# Nanobody substitutions against ribosomal protein uS15

The target is small ribosomal subunit protein uS15 from the Terrabacteria group.

Target sequence: MALSKELKAQLVQEFGKNAKDTGSTTVQIAILTKEIDQLNAHLAKNIHDFHSSRSLLIKVGQRRSLINYLKKNDVAAYEEVANKLGFRR

Starting nanobody: EVQLVESGGGLVQPGGSLRLSCTASGMTSDNYWMGWYRQAPGNQRELAATILLTGSTYYADSVKGRFTISRDKNTVYLQMNSLKPEDTAVYYCHLALLSLRRPNIEYWGQGTQVTVSS

This is the structural model for those sequences.
């Protein structure tokens, strides 16, 4: 399920202000997180929708890769994005 | 093969509490969600609570505020407070194993009876 143009722009403004090399990474994590939230809400009511569950798996994998990149290369950026998006660990 | 081992059901008075647990084993990946469904006699099996792949939780309206689902690795718990007679049902642990190439595979526990009666 795709985000609105308005929400994407808001996320770019909020997370793209991280001027370090990881600015694009934090925006991508934020976008993926909101897309994952929308898919989770949909799938809670439509668990047999294979297209949505496949999309969920792909996005979770993509976000995991980006999070792991931040943890390795910019712990401060990771901690900031984790706090803003509600991650624990 | 995926196996689900449930515990915690029983008989309780209205207003009482029970805690269900379910431990999963044999999964071929970490891409699964777990939850609890329930089925009263003569009714369809319905979702009570689920904890999704990212840790987000979903509850049926009939149990919101009274039931809490939580997960510790491969074990899921359902804390049931303020139980009502209408909560009487067989509660089934549920696991959905997600796949990129095929529809989700669902696994079910044997079911545990929860009875709320004076």
């Amino acid at each position: 399920m795709a985000l609105s143009k308005e929400l994407k722009a808001q996320l770019v403004q909020e997370f793209g202000k991280n001027a370090k090399d990881t600015g694009s990474t934090t925006v991508q994590i934020a976008i993926l997180t909101k897309e994952i939230d929308q898919l989770n809400a949909h799938l809670a009511k439509n668990i047999h929708d294979f297209h949505s569950s496949r999309s969920l798996l792909i996005k979770v994998g993509q976000r995991r890769s980006l999070i792991n990149y931040l943890k390795k290369n910019d712990v401060a950026a990771y901690e900031e994005v984790a706090n803003k998006l509600g991650f624990r660990r | 093969e995926v196996q689900l081992v449930e515990s915690g059901g029983g008989l309780v008075q209205p207003g009482g509490s029970l805690r269900l647990s379910c431990t999963a084993s044999g999964m071929t990946s970490d891409n699964y969600w777990m939850g609890w469904y329930r089925q009263a006699p003569g009714n369809q099996r319905e979702l009570a609570a689920t904890i999704l792949l990212t840790g987000s939780t979903y509850y049926a309206d009939s149990v919101k505020g009274r039931f809490t689902i939580s997960r510790d690795k491969n074990t899921v718990y359902l804390q049931m407070n303020s139980l009502k007679p209408e909560d009487t049902a067989v509660y089934y642990c549920h696991l959905a194993l997600l796949s990129l190439r095929r529809p989700n595979i669902e696994y079910w526990g044997q079911g545990t009876q929860v009875t709320v009666s004076s």

All structures and binding changes here are computational predictions, unconfirmed by measurement.

## L to V at position 53

Substituting L to V at position 53, in CDR2, gives a design that far outperforms the start in silico and becomes the working design. The starting nanobody has no reliable placement, whereas V53 forms a backbone hydrogen bond to target N40. In this sequence, the shorter side chain may help the loop settle.

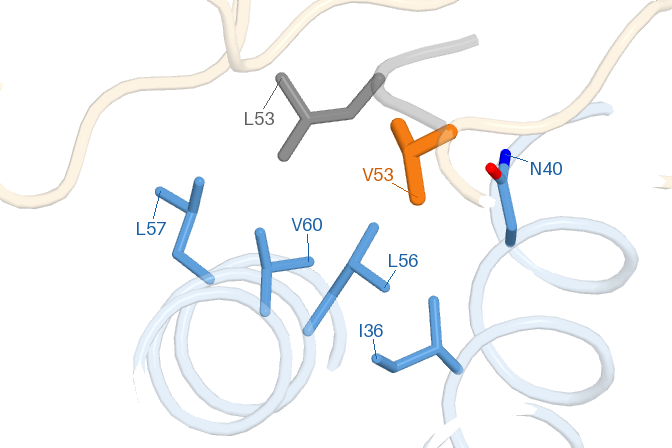
L to V at position 53, with the old side chain gray, the new one orange, and target I36, N40, L56, L57 and V60 blue. These views use one predicted model apiece and draw its polar contacts as dashes; some don't hold up in repeat predictions, and the text doesn't count them.

## R to S at position 101

With R to S at position 101, in CDR3, the design heavily underperforms the working design in silico. R101 has no stable target contact, yet the variant cannot be placed confidently. The contacts do not explain the loss.

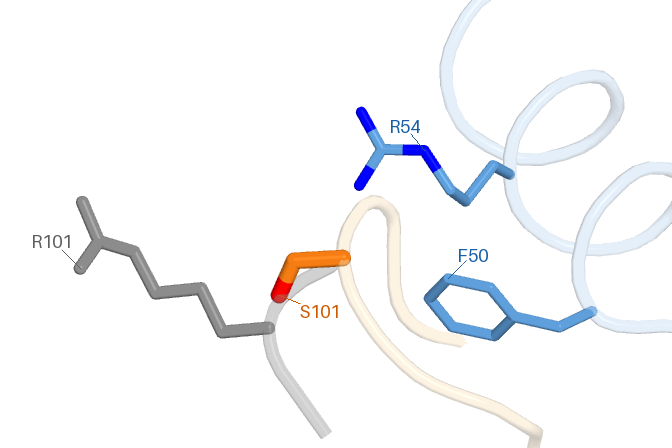
R to S at position 101, overlaid on the earlier pose, with target F50 and R54.

## G to D at position 55

G to D at position 55, in CDR2, also underperforms by a wide margin in silico. G55 makes no lasting contact, and the variant has no dependable binding mode. An indirect effect on loop shape, dependent on neighboring residues, is possible.

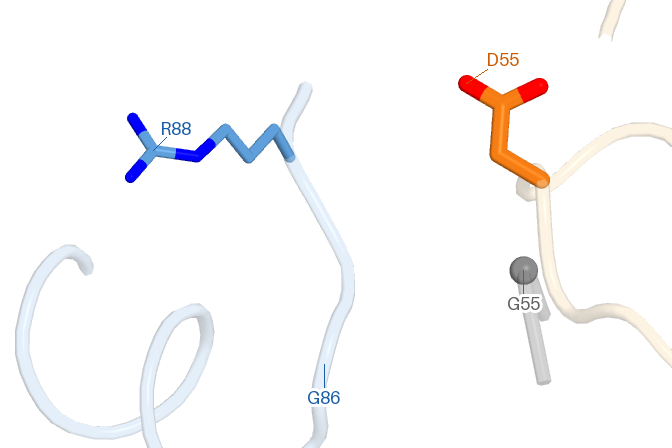
G to D at position 55, with target G86 and R88.

## L to I at position 52, S to G at position 56

Pairing L to I at position 52 with S to G at position 56, both in CDR2, underperforms in silico. L52 lies against target D37 and N40, while I52 keeps only N40. Glycine lacks the hydroxyl of S56, and the hydrogen bond to target D37 disappears. Other contacts rearrange too, and neither substitution can be blamed alone.

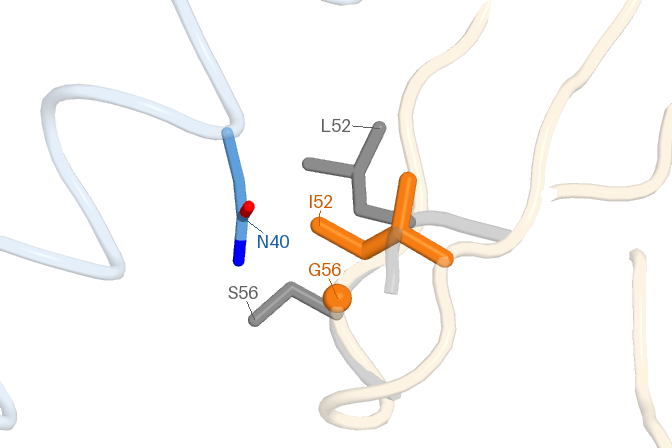
L to I at position 52 and S to G at position 56, with target N40 and the old binder overlaid on the new pose.

## W to Q at position 33, I to P at position 105

This design combines W to Q at position 33 in CDR1 with I to P at position 105 in CDR3, and greatly underperforms in silico. W33 covers target N40, L43 and I47, while I105 has no stable contact. The variant finds no convincing placement, perhaps because glutamine cannot replace the broad ring or because proline distorts CDR3.

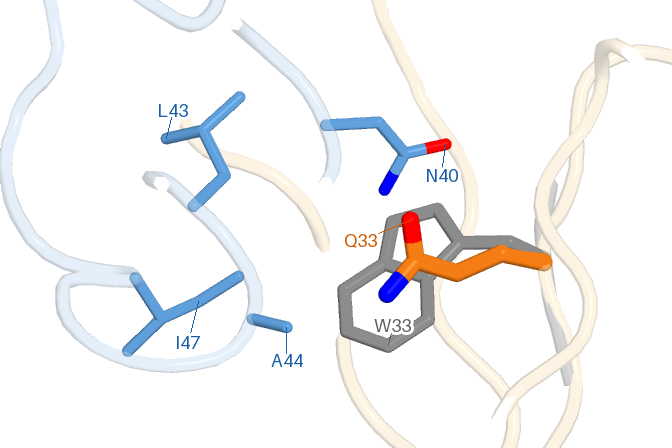
W to Q at position 33, overlaid on the earlier pose, with target N40, L43, A44 and I47.

## L to I at position 52, V to I at position 53

In silico, L to I at position 52 with V to I at position 53 underperforms the working design. I52 again misses target D37, and I53 meets target V60 instead of hydrogen bonding to N40. Binder T54 loses target I36 and D37, suggesting that CDR2 shifts.

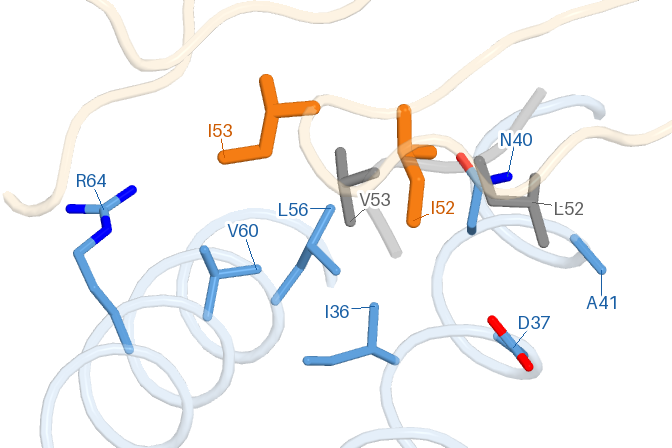
L to I at position 52 and V to I at position 53, with target residues including D37, N40 and V60.

## L to I at position 52, L to T at position 100

Combining L to I at position 52 with L to T at position 100, in CDR3, underperforms in silico. I52 only grazes the target, and binder V53 and T54 lose their hydrogen bonds. T100 keeps leucine's contact with target L57 and adds R54. Every design with I52 so far has fallen behind, but none isolates it.

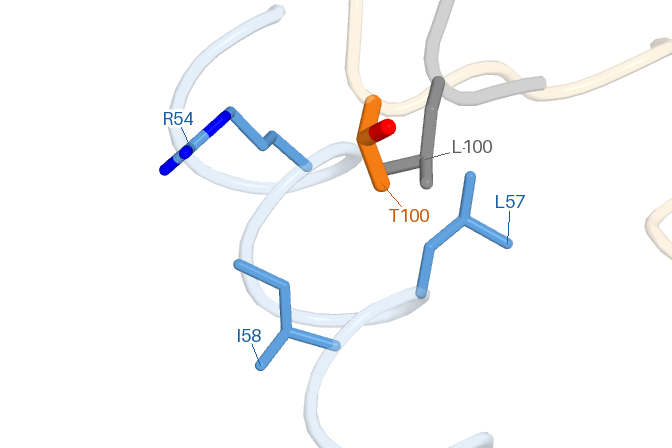
L to T at position 100, with target R54, L57 and I58.

## V to L at position 53, L to F at position 98

Reverting V to L at position 53 alongside L to F at position 98, in CDR3, underperforms sharply in silico. V53 bonds to target N40 and L98 rests on target L56 and L57, but the variant has no reliable placement. The reversion restores the starting CDR2 and could account for this, leaving phenylalanine's effect unknown.

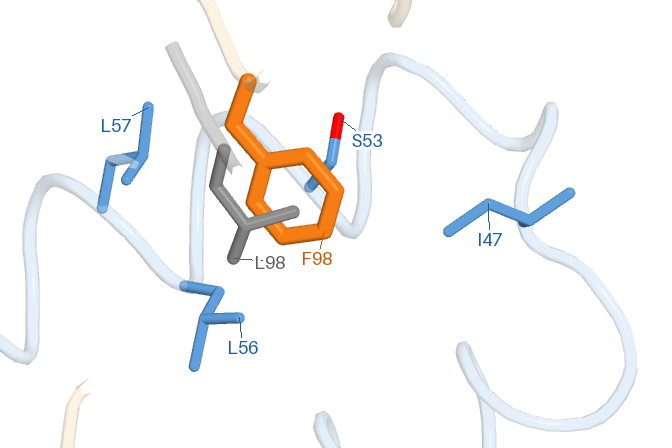
L to F at position 98, with target I47, S53, L56 and L57.

## T to Q at position 54

The CDR2 substitution T to Q at position 54 underperforms in silico. T54 sits against target T33, I36, D37 and R63 and hydrogen bonds to D37, whereas Q54 reaches only target V60. The longer side chain probably fits this spot less well, and a new hydrogen bond from binder E106 to target H48 does not compensate.

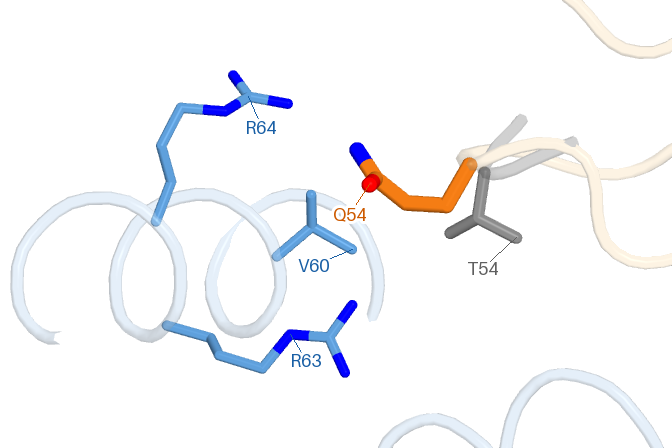
T to Q at position 54, with target V60, R63 and R64 and the old binder overlaid on the new pose.

## L to K at position 52, E to R at position 106

A design with L to K at position 52 and E to R at position 106, in CDR3, strongly underperforms in silico. Beforehand, L52 contacts target D37 and N40, and E106 contacts target I47. Afterward, no binding mode is trustworthy. Either long, positive side chain could be responsible.

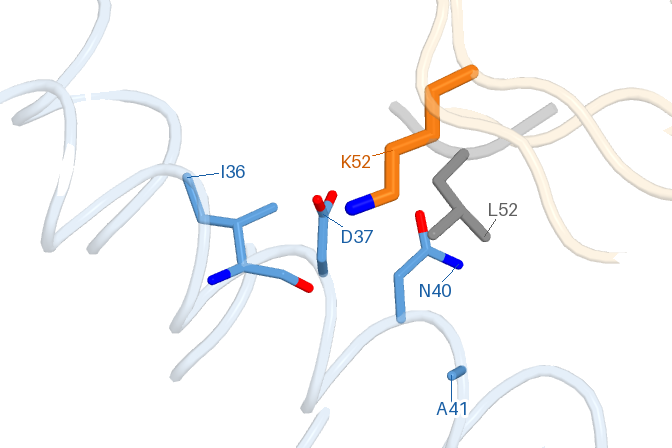
L to K at position 52, overlaid on the earlier pose, with target I36, D37, N40 and A41.

## L to A at position 52, G to D at position 55

Together, L to A at position 52 and G to D at position 55 outperform the working design in silico, and both are carried forward. A52 gives up target D37 and only brushes N40, while D55, like glycine, has no stable contact. Binder T54 gains a hydrogen bond to target N40, and binder Y58 settles on target N40 and A44, although binder Y37 and V53 lose hydrogen bonds.

Since D55 alone was harmful, its effect depends on position 52. The small alanine may give CDR2 room to rearrange.

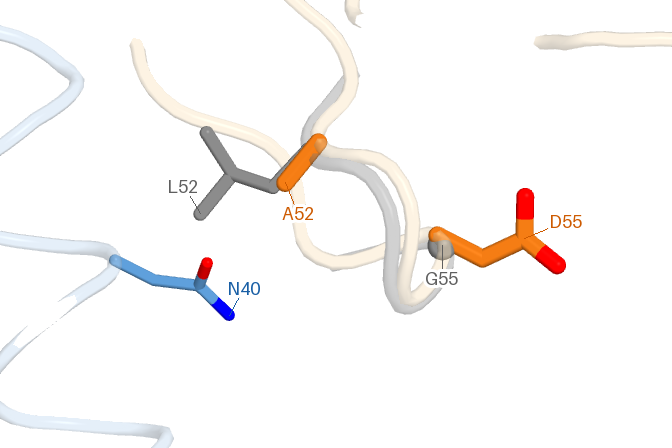
L to A at position 52 and G to D at position 55, with target N40 and the old binder overlaid on the new pose.

## V to L at position 53, N to P at position 104

With V to L at position 53 and N to P at position 104, in CDR3, the design outperforms in silico and becomes the working design. Position 53 only skims the target before and after. N104 hydrogen bonds to target S53 and the backbone of I47, whereas P104 nestles against target H48, F50 and S53. Binder P103 gains target F50, and binder W33 gains target L56.

Proline may stiffen the loop while offering a nonpolar surface, though the pairing prevents crediting it alone.

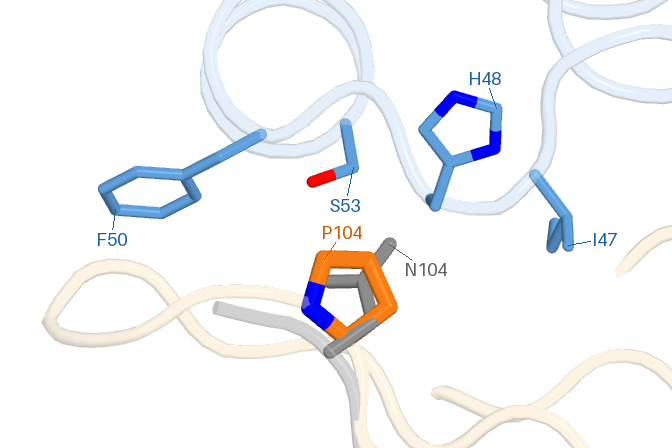
N to P at position 104, with target I47, H48, F50 and S53.

## W to F at position 33

W to F at position 33 roughly matches the working design in silico and is not kept. Phenylalanine retains target N40, L43, I47 and L56, losing only A44. A smaller aromatic ring seems sufficient for this largely hydrophobic patch.

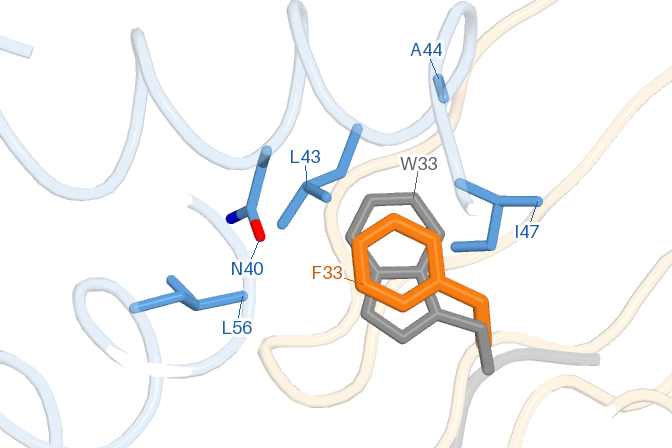
W to F at position 33, with target N40, L43, A44, I47 and L56.

## S to Y at position 56

Changing S to Y at position 56 makes little difference in silico, so serine stays. S56 grazes target N40, while Y56 lies against N40 and A41. Binder Y58 gives up those same residues for target K45, and binder W33 loses target L56, so the new ring appears mainly to redistribute contact.

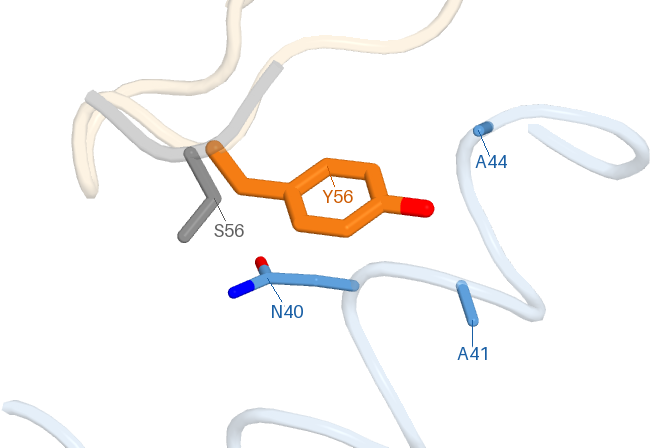
S to Y at position 56, with target N40, A41 and A44.

## W to P at position 33, P to E at position 104

W to P at position 33 plus P to E at position 104 underperforms severely in silico. P33 holds none of tryptophan's contacts, and E104 keeps target F50 but loses H48 and S53. Reduced packing in both loops probably contributes.

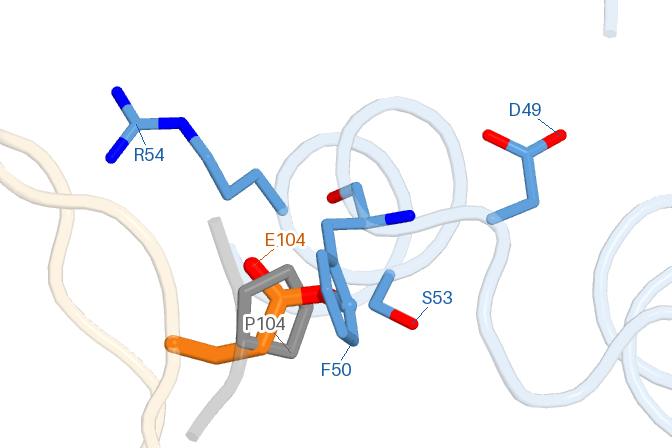
P to E at position 104, with target D49, F50, S53 and R54 and the old binder overlaid on the new pose.

## Y to H at position 58, P to D at position 104

The design carrying Y to H at position 58, in CDR2, and P to D at position 104 underperforms in silico. H58 preserves tyrosine's contacts with target N40, A41 and A44. D104 keeps target F50 and hydrogen bonds to S53, but loses H48. This points tentatively to position 104, although histidine may also cost something.

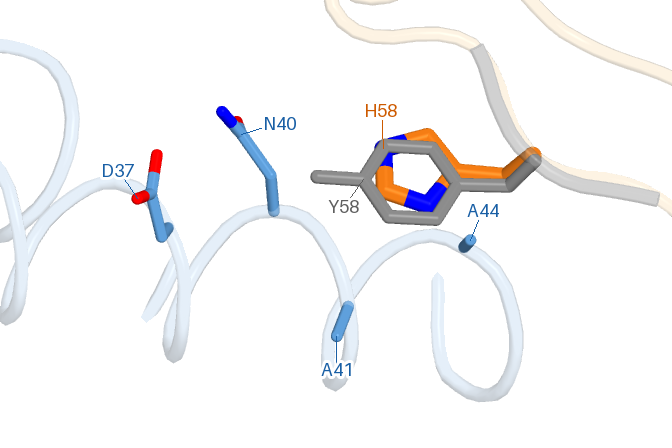
Y to H at position 58, with target D37, N40, A41 and A44.

## R to F at position 102

In silico, R to F at position 102, in CDR3, performs about level with the working design and is not adopted. Both side chains merely brush target F50, which may be why trading charge for an aromatic ring matters little.

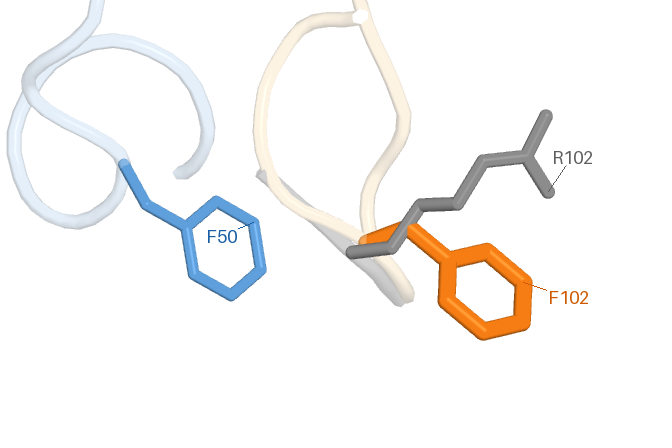
R to F at position 102, with target F50.

## W to L at position 33, P to R at position 104

Introducing W to L at position 33 with P to R at position 104 underperforms by a large margin in silico. The packing of W33 and P104 gives way to an uncertain placement. Leucine may cover too little of the patch around target L43, or arginine may fit poorly beside target H48 and F50.

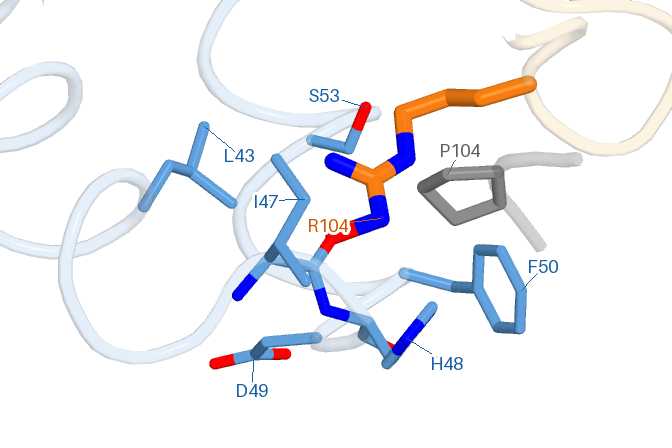
P to R at position 104, with target residues including H48, F50 and S53.

## D to P at position 55, L to D at position 98

D to P at position 55 with L to D at position 98 greatly underperforms in silico. D55 has no stable contact, L98 rests on target S53 and L57, and the variant cannot be positioned reliably. A carboxylate against target L57 is plausibly costly, though proline could also disturb CDR2.

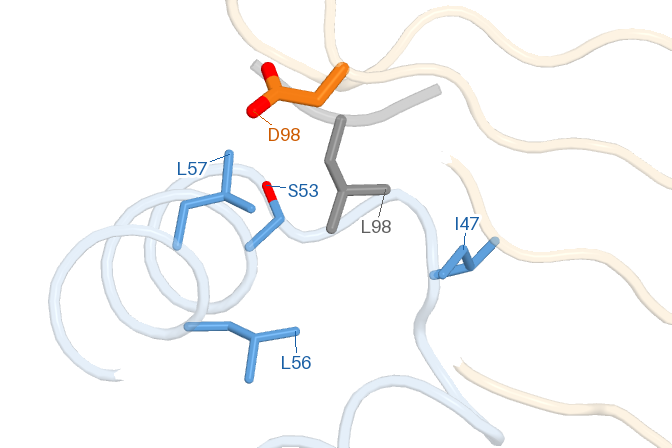
L to D at position 98, overlaid on the earlier pose, with target I47, S53, L56 and L57.

## The resulting design

The best design carries L to A at position 52, G to D at position 55 and N to P at position 104, with position 53 back at leucine. It far outperforms the start in silico, and its predicted interface is moderately confident.

Final sequence: EVQLVESGGGLVQPGGSLRLSCTASGMTSDNYWMGWYRQAPGNQRELAATIALTDSTYYADSVKGRFTISRDKNTVYLQMNSLKPEDTAVYYCHLALLSLRRPPIEYWGQGTQVTVSS

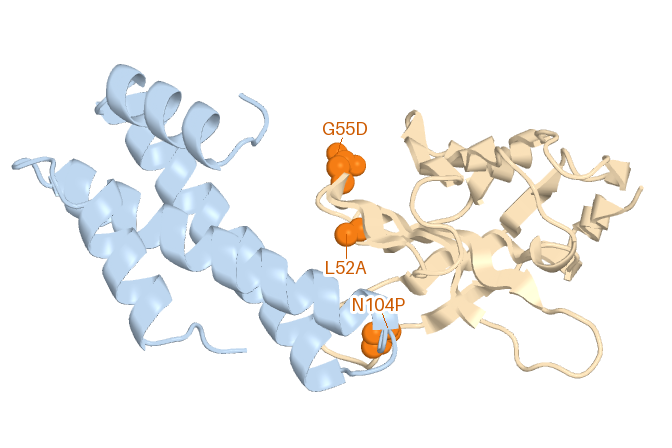
The final complex, with the target pale blue, the binder pale orange and side chains that differ from the start as orange spheres.

## What this target wants from a binder

The predictions favor an interface built mostly on packing. Binder position 33 suits an aromatic ring, W or F, over target L43, I47 and L56. In CDR2, compact T54 hydrogen bonds to target N40, and binder Y58 covers target N40, A41 and A44. A small residue at binder position 52 is favored together with D55, while the preference at 53 appears to depend on the surrounding sequence.

In CDR3, the predictions favor nonpolar side chains: A96 against target I47, L98 against target S53 and L57, and L100 against target L57 and I58. Binder N31, in CDR1, also meets target L57. Binder P103 and P104 lie on target F50, with P104 extending to target H48 and S53.

The predictions disfavor glutamine at binder position 54, serine at 101, and D55 while L52 remains. Designs with nonaromatic residues at 33, charged residues at 98 or 104, or isoleucine or lysine at 52 also fare poorly, though each of these was tried only alongside another substitution.